# Side-chain replacements in a nanobody against an aryl-sulfate sulfotransferase

The target is an aryl-sulfate sulfotransferase from Hyphomicrobiales, possibly just one domain of it: MKTAIIKRSIVLDGHKTSVSLENEFWDGLREIAERNRANVSSLVRQIDHERKAGNLSSAIRVYVFNHFRARNKSEQPAAVEQPVRQPALSA

The starting nanobody, numbered sequentially along its chain: QVQLQESGGGLVQAGGSLRLSCAASGSPFLIFPTGWYRQAPGKQRELVAAIGLLGTADYANSVKGRFTISRDNAANTVYLQMNSLKPEDTAVYYCNVKTIGDGDDPYSYWGQGTQVTVSS

This is the structural model for those sequences.
């Protein structure tokens, strides 16, 4: 099924700003906010404040993508236990 | 809940280098601004370097060109590479993570601090 772009108004520092994102990115923002007891508007405000150039929606998409990419890497089983054990080769 | 563990401090000669690490448990670095602060005896704690949600780094003027903040999101760790150290860099260095709240629950996590001493 094709992913629709959903437009929402968010109040940032007393001003309404329109943000247009695919549902996957709105869902990603909601998940990030929920896990950290924040809300979507707070995340968007921080991204907007930190953003130096470019479109706000694009910055949000990049943020959400990088968040889940990093989380996927950090949740992969690490082989660190094997190197620390060094089981048969040293003994 | 978020816990921060700093490491890498110590005694170093002027002109030398140190690398500080701040390892976190939980999910602090992937969604929150992170920074290094320092406090010399008798002085107020001051910002040294910060890295935001988008990876944008910012530095105090006194350390630009000498210090580099970086983040390894997979290791949930933030680093401060300190080069060309001067005696005035002597301080306790603290890692800080600021949550993003709805105006109701802004929250800072601080590490215990790591001492950096630069001898002349």
């Amino acid at each position: 099924m094709k992913t629709a772009i959903i437009k929402r108004s968010i109040v940032l520092d007393g001003h309404k700003t329109s943000v247009s994102l695919e549902n996957e990115f709105w869902d990603g923002l909601r998940e990030i906010a929920e896990r950290n007891r924040a809300n979507v508007s707070s995340l968007v405000r921080q991204i907007d404040h930190e953003r130096k150039a470019g479109n706000l929606s694009s910055a949000i998409r990049v943020y959400v993508f990088n968040h889940f990419r990093a989380r996927n890497k950090s949740e992969q089983p690490a082989a660190v236990e094997q190197p620390v054990r060094q089981p048969a080769l040293s003994a | 809940q978020v816990q921060l563990q700093e490491s890498g401090g110590g005694l170093v000669q002027a002109g030398g280098s140190l690398r500080l690490s701040c390892a976190a448990s939980g999910s602090p670095f992937l969604i929150f601004p992170t920074g290094w602060y320092r406090q010399a005896p008798g002085k107020q704690r001051e910002l040294v370097a910060a890295i935001g949600l988008l990876g944008t780094a910012d530095y105090a003027n006194s350390v630009k060109g000498r210090f580099t903040i970086s983040r390894d999101n997979a290791a949930n760790t933030v680093y401060l590479q300190m080069n060309s150290l001067k005696p005035e860099d002597t301080a306790v260095y603290y890692c800080n993570v600021k949550t993003i709240g709805d105006g109701d629950d802004p929250y800072s996590y601080w590490g215990q601090g790591t001492q950096v001493t630069v001898s002349s």

All structures and effects described here come from computation, not from experiment.

## 1. I31M, G52P, T56P

The I31M/G52P/T56P mutant is predicted to bind less readily than the starting design, our first reference. It has no reliable placement on the target. In the reference, Ile31 in CDR1 rests against target Ile32 and Asn36, while in CDR2 Gly52 grazes target Glu50 and the Thr56 backbone hydrogen-bonds to it. Proline stiffens a loop and lacks a backbone NH, which may disturb that grip.

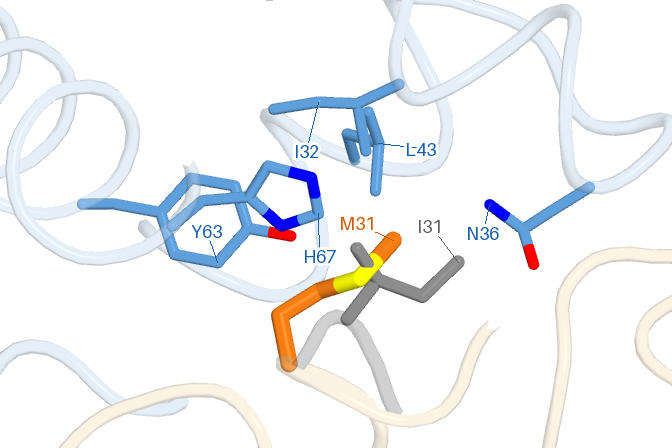
I31M on the reference pose near target Ile32 and Asn36, with the old side chain gray, the new one orange and target residues blue. Dashes in these pictures mark polar contacts in a single prediction; only those that persist from model to model count as bonds in the text.

## 2. G52K, L54Y, G55E, D102Y

With G52K, L54Y, G55E and D102Y, the predicted strength of binding shrinks. No dependable pose emerges. Binder Leu54 had nestled among target Ile47, Glu50, Arg51 and Tyr63, and both its backbone and that of Gly55 bonded to Glu50. Larger side chains may crowd this turn, and Glu55 could repel Glu50. Asp102 in CDR3 had only brushed the target.

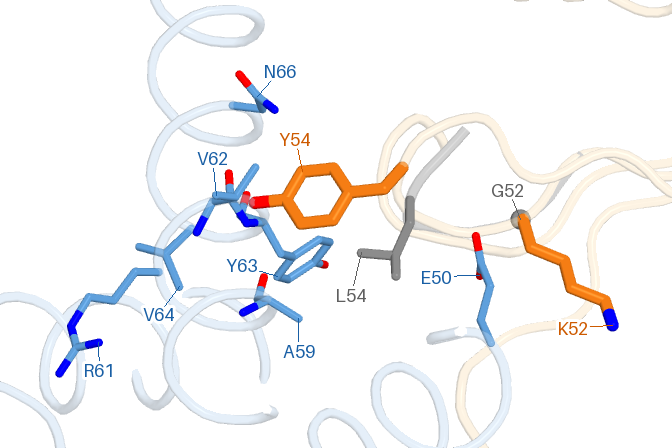
L54Y and G52K on the reference pose, near target Glu50 and Tyr63.

## 3. F29G, D102L, G103D, P106E

The F29G/D102L/G103D/P106E variant is predicted to be a stronger binder, and it becomes the reference. Where binder Asp102 skimmed target Asn39 and Ser42, Leu102 lies against the loop residues Arg37 and Ala38, whose nonpolar parts should suit leucine. Gly29 comes just within reach of target Asn36, while positions 103 and 106 make no lasting contact. Binder Ile31 and Ile100 lose touch with target Ile32 and Leu43, respectively. Leu102 is a plausible contributor, though it is not tested alone.

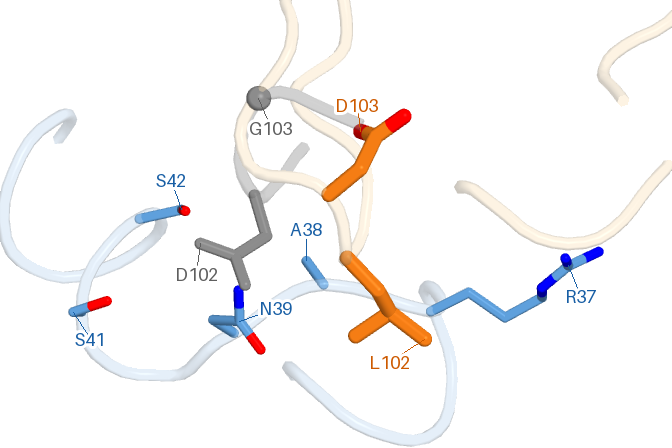
D102L and G103D beside target Arg37, Ala38 and Asn39.

## 4. D58K, D105K, Y107R

Engineered into the reference, D58K, D105K and Y107R tighten predicted binding, and all are carried forward. They make CDR2 and CDR3 more positive, but none holds a contact with the target before or after, so the contacts do not explain the gain.

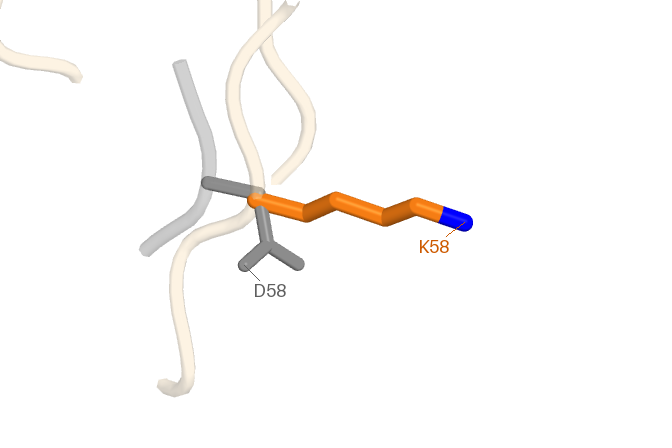
D58K, with no target residue close enough to draw.

## 5. G29A, P33I, G52N, L54Y

The G29A/P33I/G52N/L54Y mutant is expected to associate far less readily than the reference. Its position on the target is uncertain. In the reference, the Gly29 backbone bonds to target Asn36, Pro33 leans on target Gln46, and Gly52 and Leu54 sit by target Glu50. Losing flexible glycines or enlarging residue 54 could each be responsible.

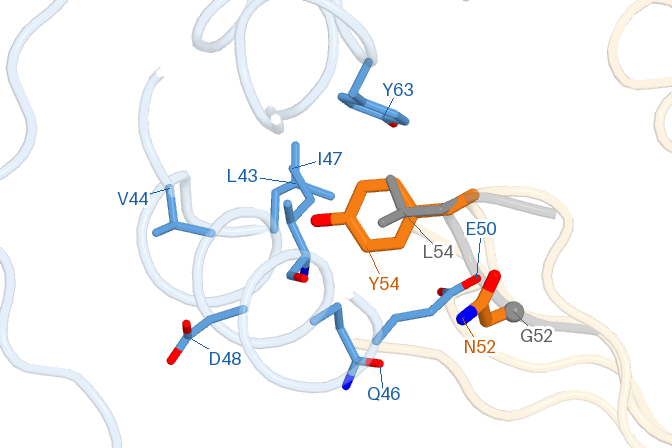
L54Y and G52N on the reference pose, near target Ile47, Glu50 and Tyr63.

## 6. P28G, L53R

For the P28G/L53R variant, computed binding strength falls sharply. No convincing complex forms. Binder Pro28 had touched target Asn36, and Leu53 had covered target Gln46, Ile47 and Tyr63 while its backbone bonded to Glu50. Arginine probably fits this largely nonpolar patch poorly, although glycine may also slacken CDR1.

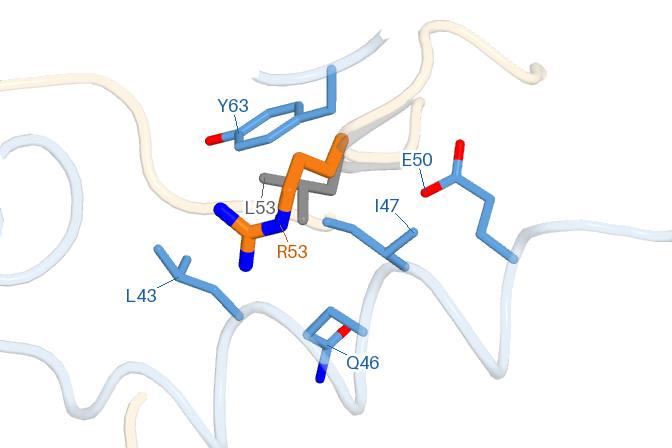
L53R on the reference pose, facing target Gln46, Ile47 and Tyr63.

## 7. F32K, T56N, D104F

As a variant of the reference, F32K/T56N/D104F is a much weaker binder in the prediction. The model cannot settle on a pose. All the original residues were engaged: Phe32 against target Ala38, Thr56 hydrogen-bonded to target Glu50, and Asp104 in a salt bridge with target Arg45. Phenylalanine cannot keep that charge pair, which may be part of the cost.

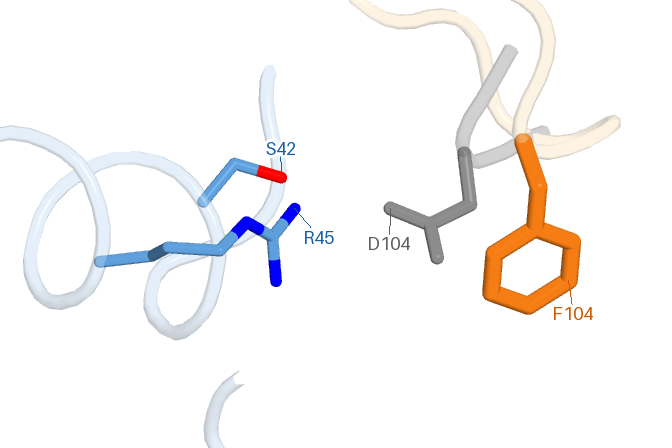
D104F on the reference pose, near target Ser42 and Arg45.

## 8. L54T, A57T

Introducing L54T and A57T strengthens modelled binding, giving a new reference. Thr54 gives up leucine's contacts with target Arg51 and Tyr63 but keeps Ile47 and Glu50, adding a side-chain hydrogen bond to Glu50 alongside the backbone one. A methyl and a hydroxyl seem well matched to this half-greasy, half-charged spot. Position 57 stays off the target.

Elsewhere, binder Leu30 settles against target Asn36 and Ala38 and bonds backbone to backbone with Asn36. Binder Ile31, Pro33 and Leu53 let go of target Asn36, Gln46 and Ile47, respectively.

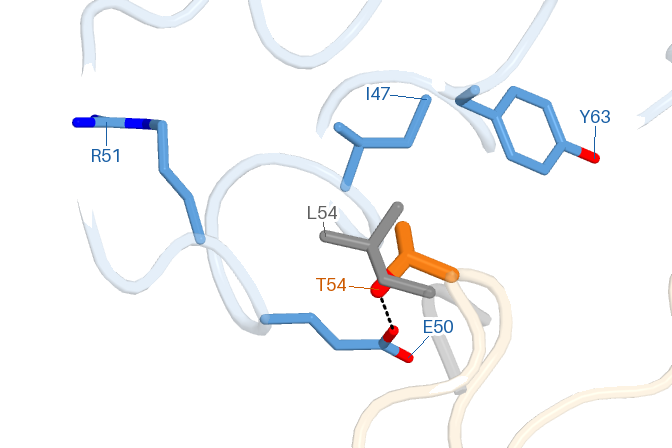
L54T among target Ile47, Glu50, Arg51 and Tyr63.

## 9. L53H, T54Y, G55A

The L53H/T54Y/G55A mutant is predicted to engage the target far less readily. It yields no trustworthy pose. Binder Leu53 had lain across target Leu43, Gln46 and Tyr63, with Thr54 bonded to Glu50 and Gly55 just beside it. Histidine is more polar than leucine, and tyrosine probably cannot put its hydroxyl where threonine did.

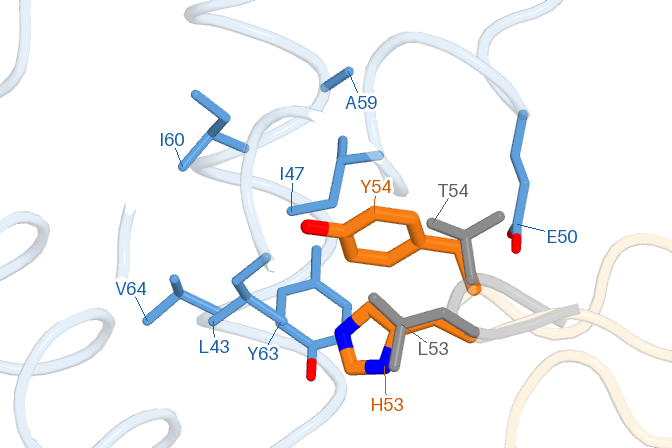
T54Y and L53H on the reference pose, near target Leu43, Glu50 and Tyr63.

## 10. L30P

With L30P alone, the predicted strength of binding declines. Binder Leu30 had fitted against target Asn36, Ala38 and Leu43 and shared a backbone hydrogen bond with Asn36. Proline keeps none of this, consistent with its shorter reach and missing NH. Binder Pro33 regains target Gln46, but Thr54 no longer lies snugly against Glu50.

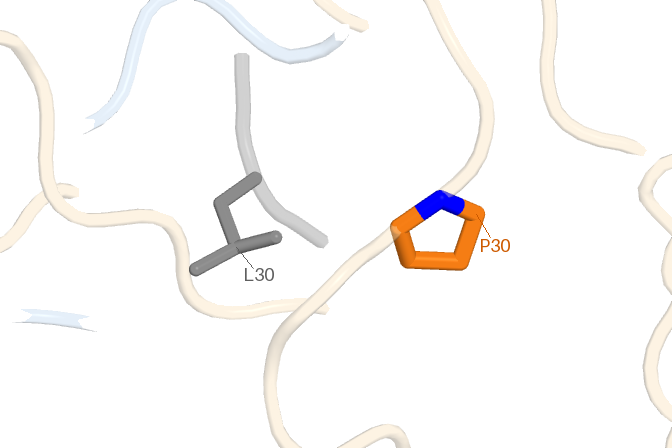
L30P with the old binder laid onto the new pose and no target residue close enough to draw.

## 11. P33N

The P33N variant is computed to be a stronger binder and takes over as the reference. Neither residue at this CDR1 position holds on to the target. However, binder Ile100 now meets target Ser42, and Glu106 hydrogen-bonds to target Gln46. The benefit looks indirect, perhaps because removing proline lets the loops readjust.

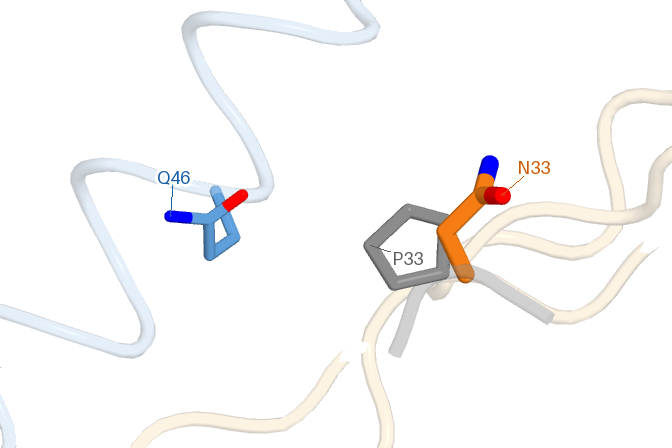
P33N near target Gln46.

## 12. T34M

Placed in the reference, T34M roughly preserves predicted binding and is not kept. Neither threonine nor methionine at this CDR1 position engages the target. Binder Leu53 loses its contact with target Gln46, at no evident cost.

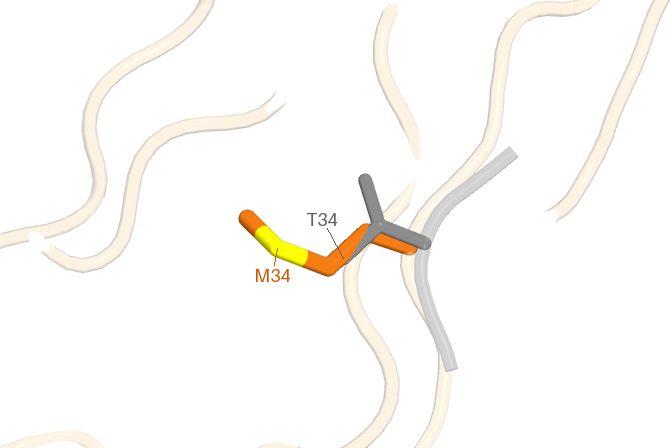
T34M, with no target residue close enough to draw.

## 13. P28I, F32I, I100V

The P28I/F32I/I100V mutant is expected to associate more readily, and it becomes the reference. Binder Ile28 makes a backbone hydrogen bond to target Arg37, where proline had no lasting contact. Binder Ile32 keeps phenylalanine's contact with target Gln46 and adds a backbone bond to it. Val100 only skims target Ser42, which isoleucine rested on, and Glu106 loses its bond to Gln46. The new CDR1 backbone bonds may outweigh those losses.

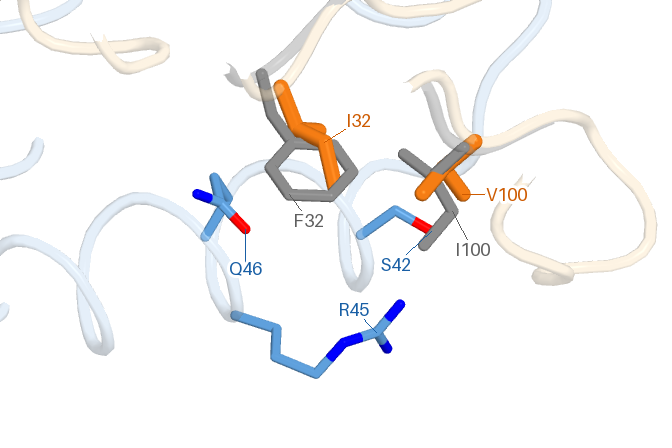
I100V and F32I near target Ser42, Arg45 and Gln46.

## 14. L30I, G52N, D104E

For L30I/G52N/D104E, modelled binding strength drops steeply. No pose is well supported. Two replacements look mild, but isoleucine branches closer to the backbone than Leu30, and glutamate is longer than Asp104, which bonded to target Ser42 and Arg45. Exact shape may matter at these sites, or Asn52 may crowd the turn by target Glu50.

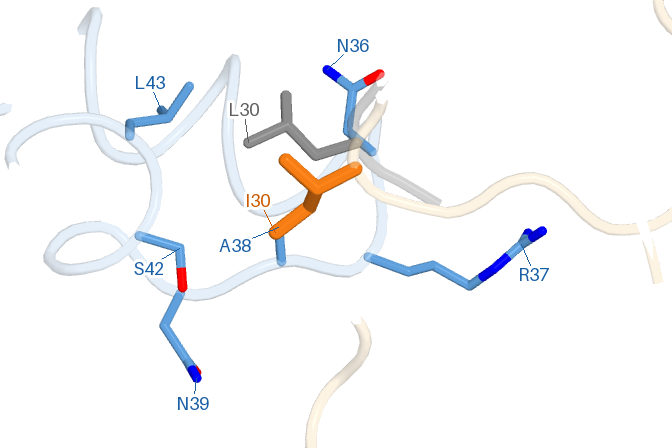
L30I on the reference pose, near target Asn36, Ala38 and Leu43.

## 15. S27W, D104W

The S27W/D104W variant is predicted to be a far weaker binder. It cannot be placed with confidence. Binder Ser27 had only grazed target Arg37, whereas Asp104 held target Ser42 and Arg45. A bulky, uncharged tryptophan at 104 forfeits the salt bridge, the likelier source of the loss.

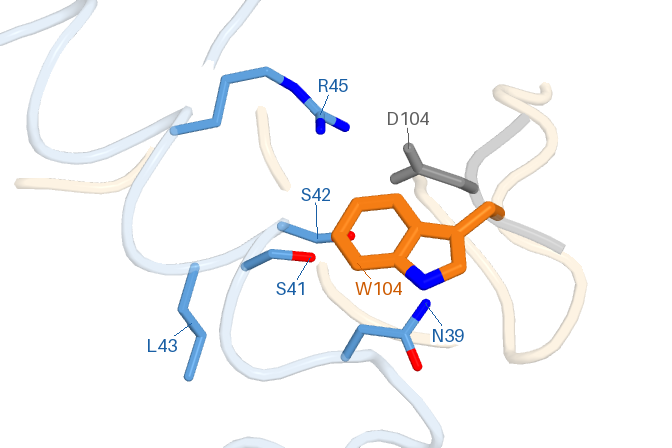
D104W on the reference pose, near target Ser42 and Arg45.

## 16. L30R

On its own, L30R greatly loosens predicted binding. The complex no longer has a reliable pose. Binder Leu30 occupied a niche formed by target Asn36, Ala38 and Leu43, and a long, charged side chain presumably suits it poorly.

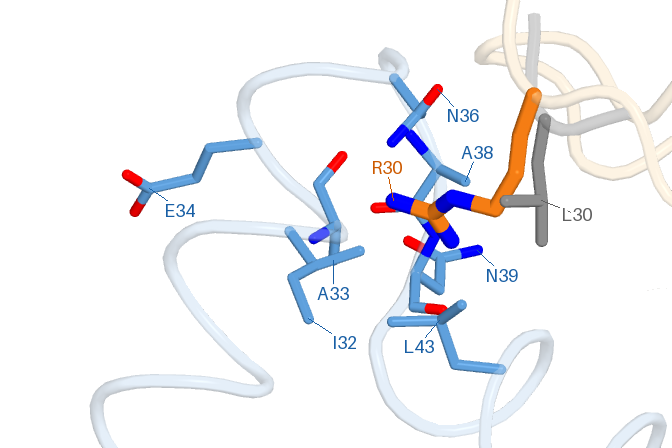
L30R on the reference pose, near target Asn36, Ala38 and Leu43.

## 17. S27Q, L30D, D104Q

The S27Q/L30D/D104Q mutant is computed to associate far less readily. The nanobody adopts a different pose. Asp30 forms salt bridges with target Arg35 and Arg71 and a hydrogen bond with His67. Gln104 moves to target Tyr63, Asn66 and His67, and Gln27 has no lasting partner. These new contacts apparently cannot make up for those of Leu30 and Asp104.

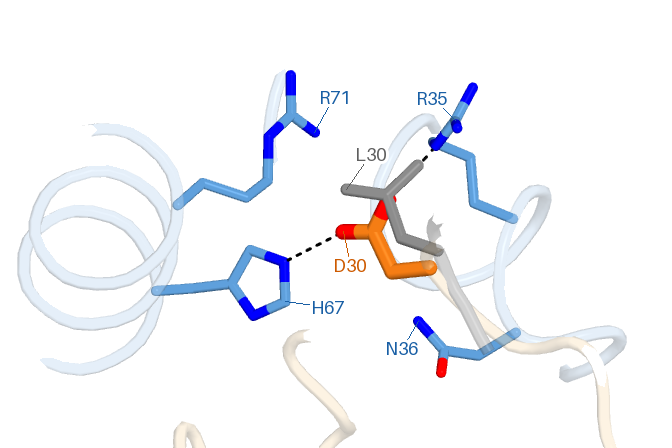
L30D with the old binder laid onto the new pose, near target Arg35, His67 and Arg71.

## 18. V100R

For the V100R variant, the predicted strength of binding stays about the same, so valine remains. Binder Val100 lightly touched target Arg37, Ala38, Ser42 and Arg45. Arginine hydrogen-bonds to Ser42 and Gln46, but it comes close to the like-charged Arg45, and binder Ile32 loses its backbone bond to Gln46. The gains and losses seem to cancel.

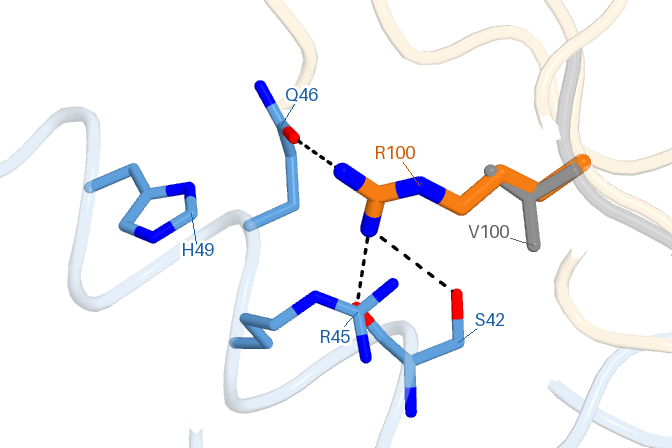
V100R beside target Ser42, Arg45 and Gln46.

## What the target wants

The best design is mutant 13, which also carries the replacements from mutants 3, 4, 8 and 11. It has a confidently modelled interface and is predicted to bind far better than the start.

Its sequence: QVQLQESGGGLVQAGGSLRLSCAASGSIGLIINTGWYRQAPGKQRELVAAIGLTGTTKYANSVKGRFTISRDNAANTVYLQMNSLKPEDTAVYYCNVKTVGLDDKERSYWGQGTQVTVSS

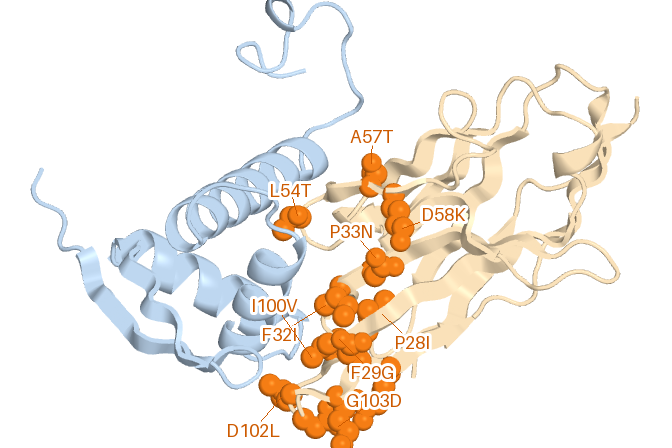
The final complex, with the target pale blue, the binder pale orange and side chains that differ from the start as orange spheres.

In CDR1, the predictions favor leucine at 30, against target Asn36, Ala38 and Leu43, with isoleucines at 28 and 32 whose backbones bond to target Arg37 and Gln46. Asparagine does better than proline at 33.

In CDR2, they favor nonpolar Leu53 over target Leu43, Gln46 and Tyr63, and small hydroxyl-bearing threonines at 54 and 56 to hold target Glu50. In CDR3, they favor Leu102 along the target's Arg37–Asn39 loop and a short acid, Asp104, for target Ser42 and Arg45. Positions 34 and 100 tolerate some change.

The clearest things to avoid are proline and arginine at 30, each unfavorable by itself. Replacing Gly52, Leu53 or Asp104, or putting tyrosine at 54, also accompanies weaker predicted binding every time, though always alongside other replacements.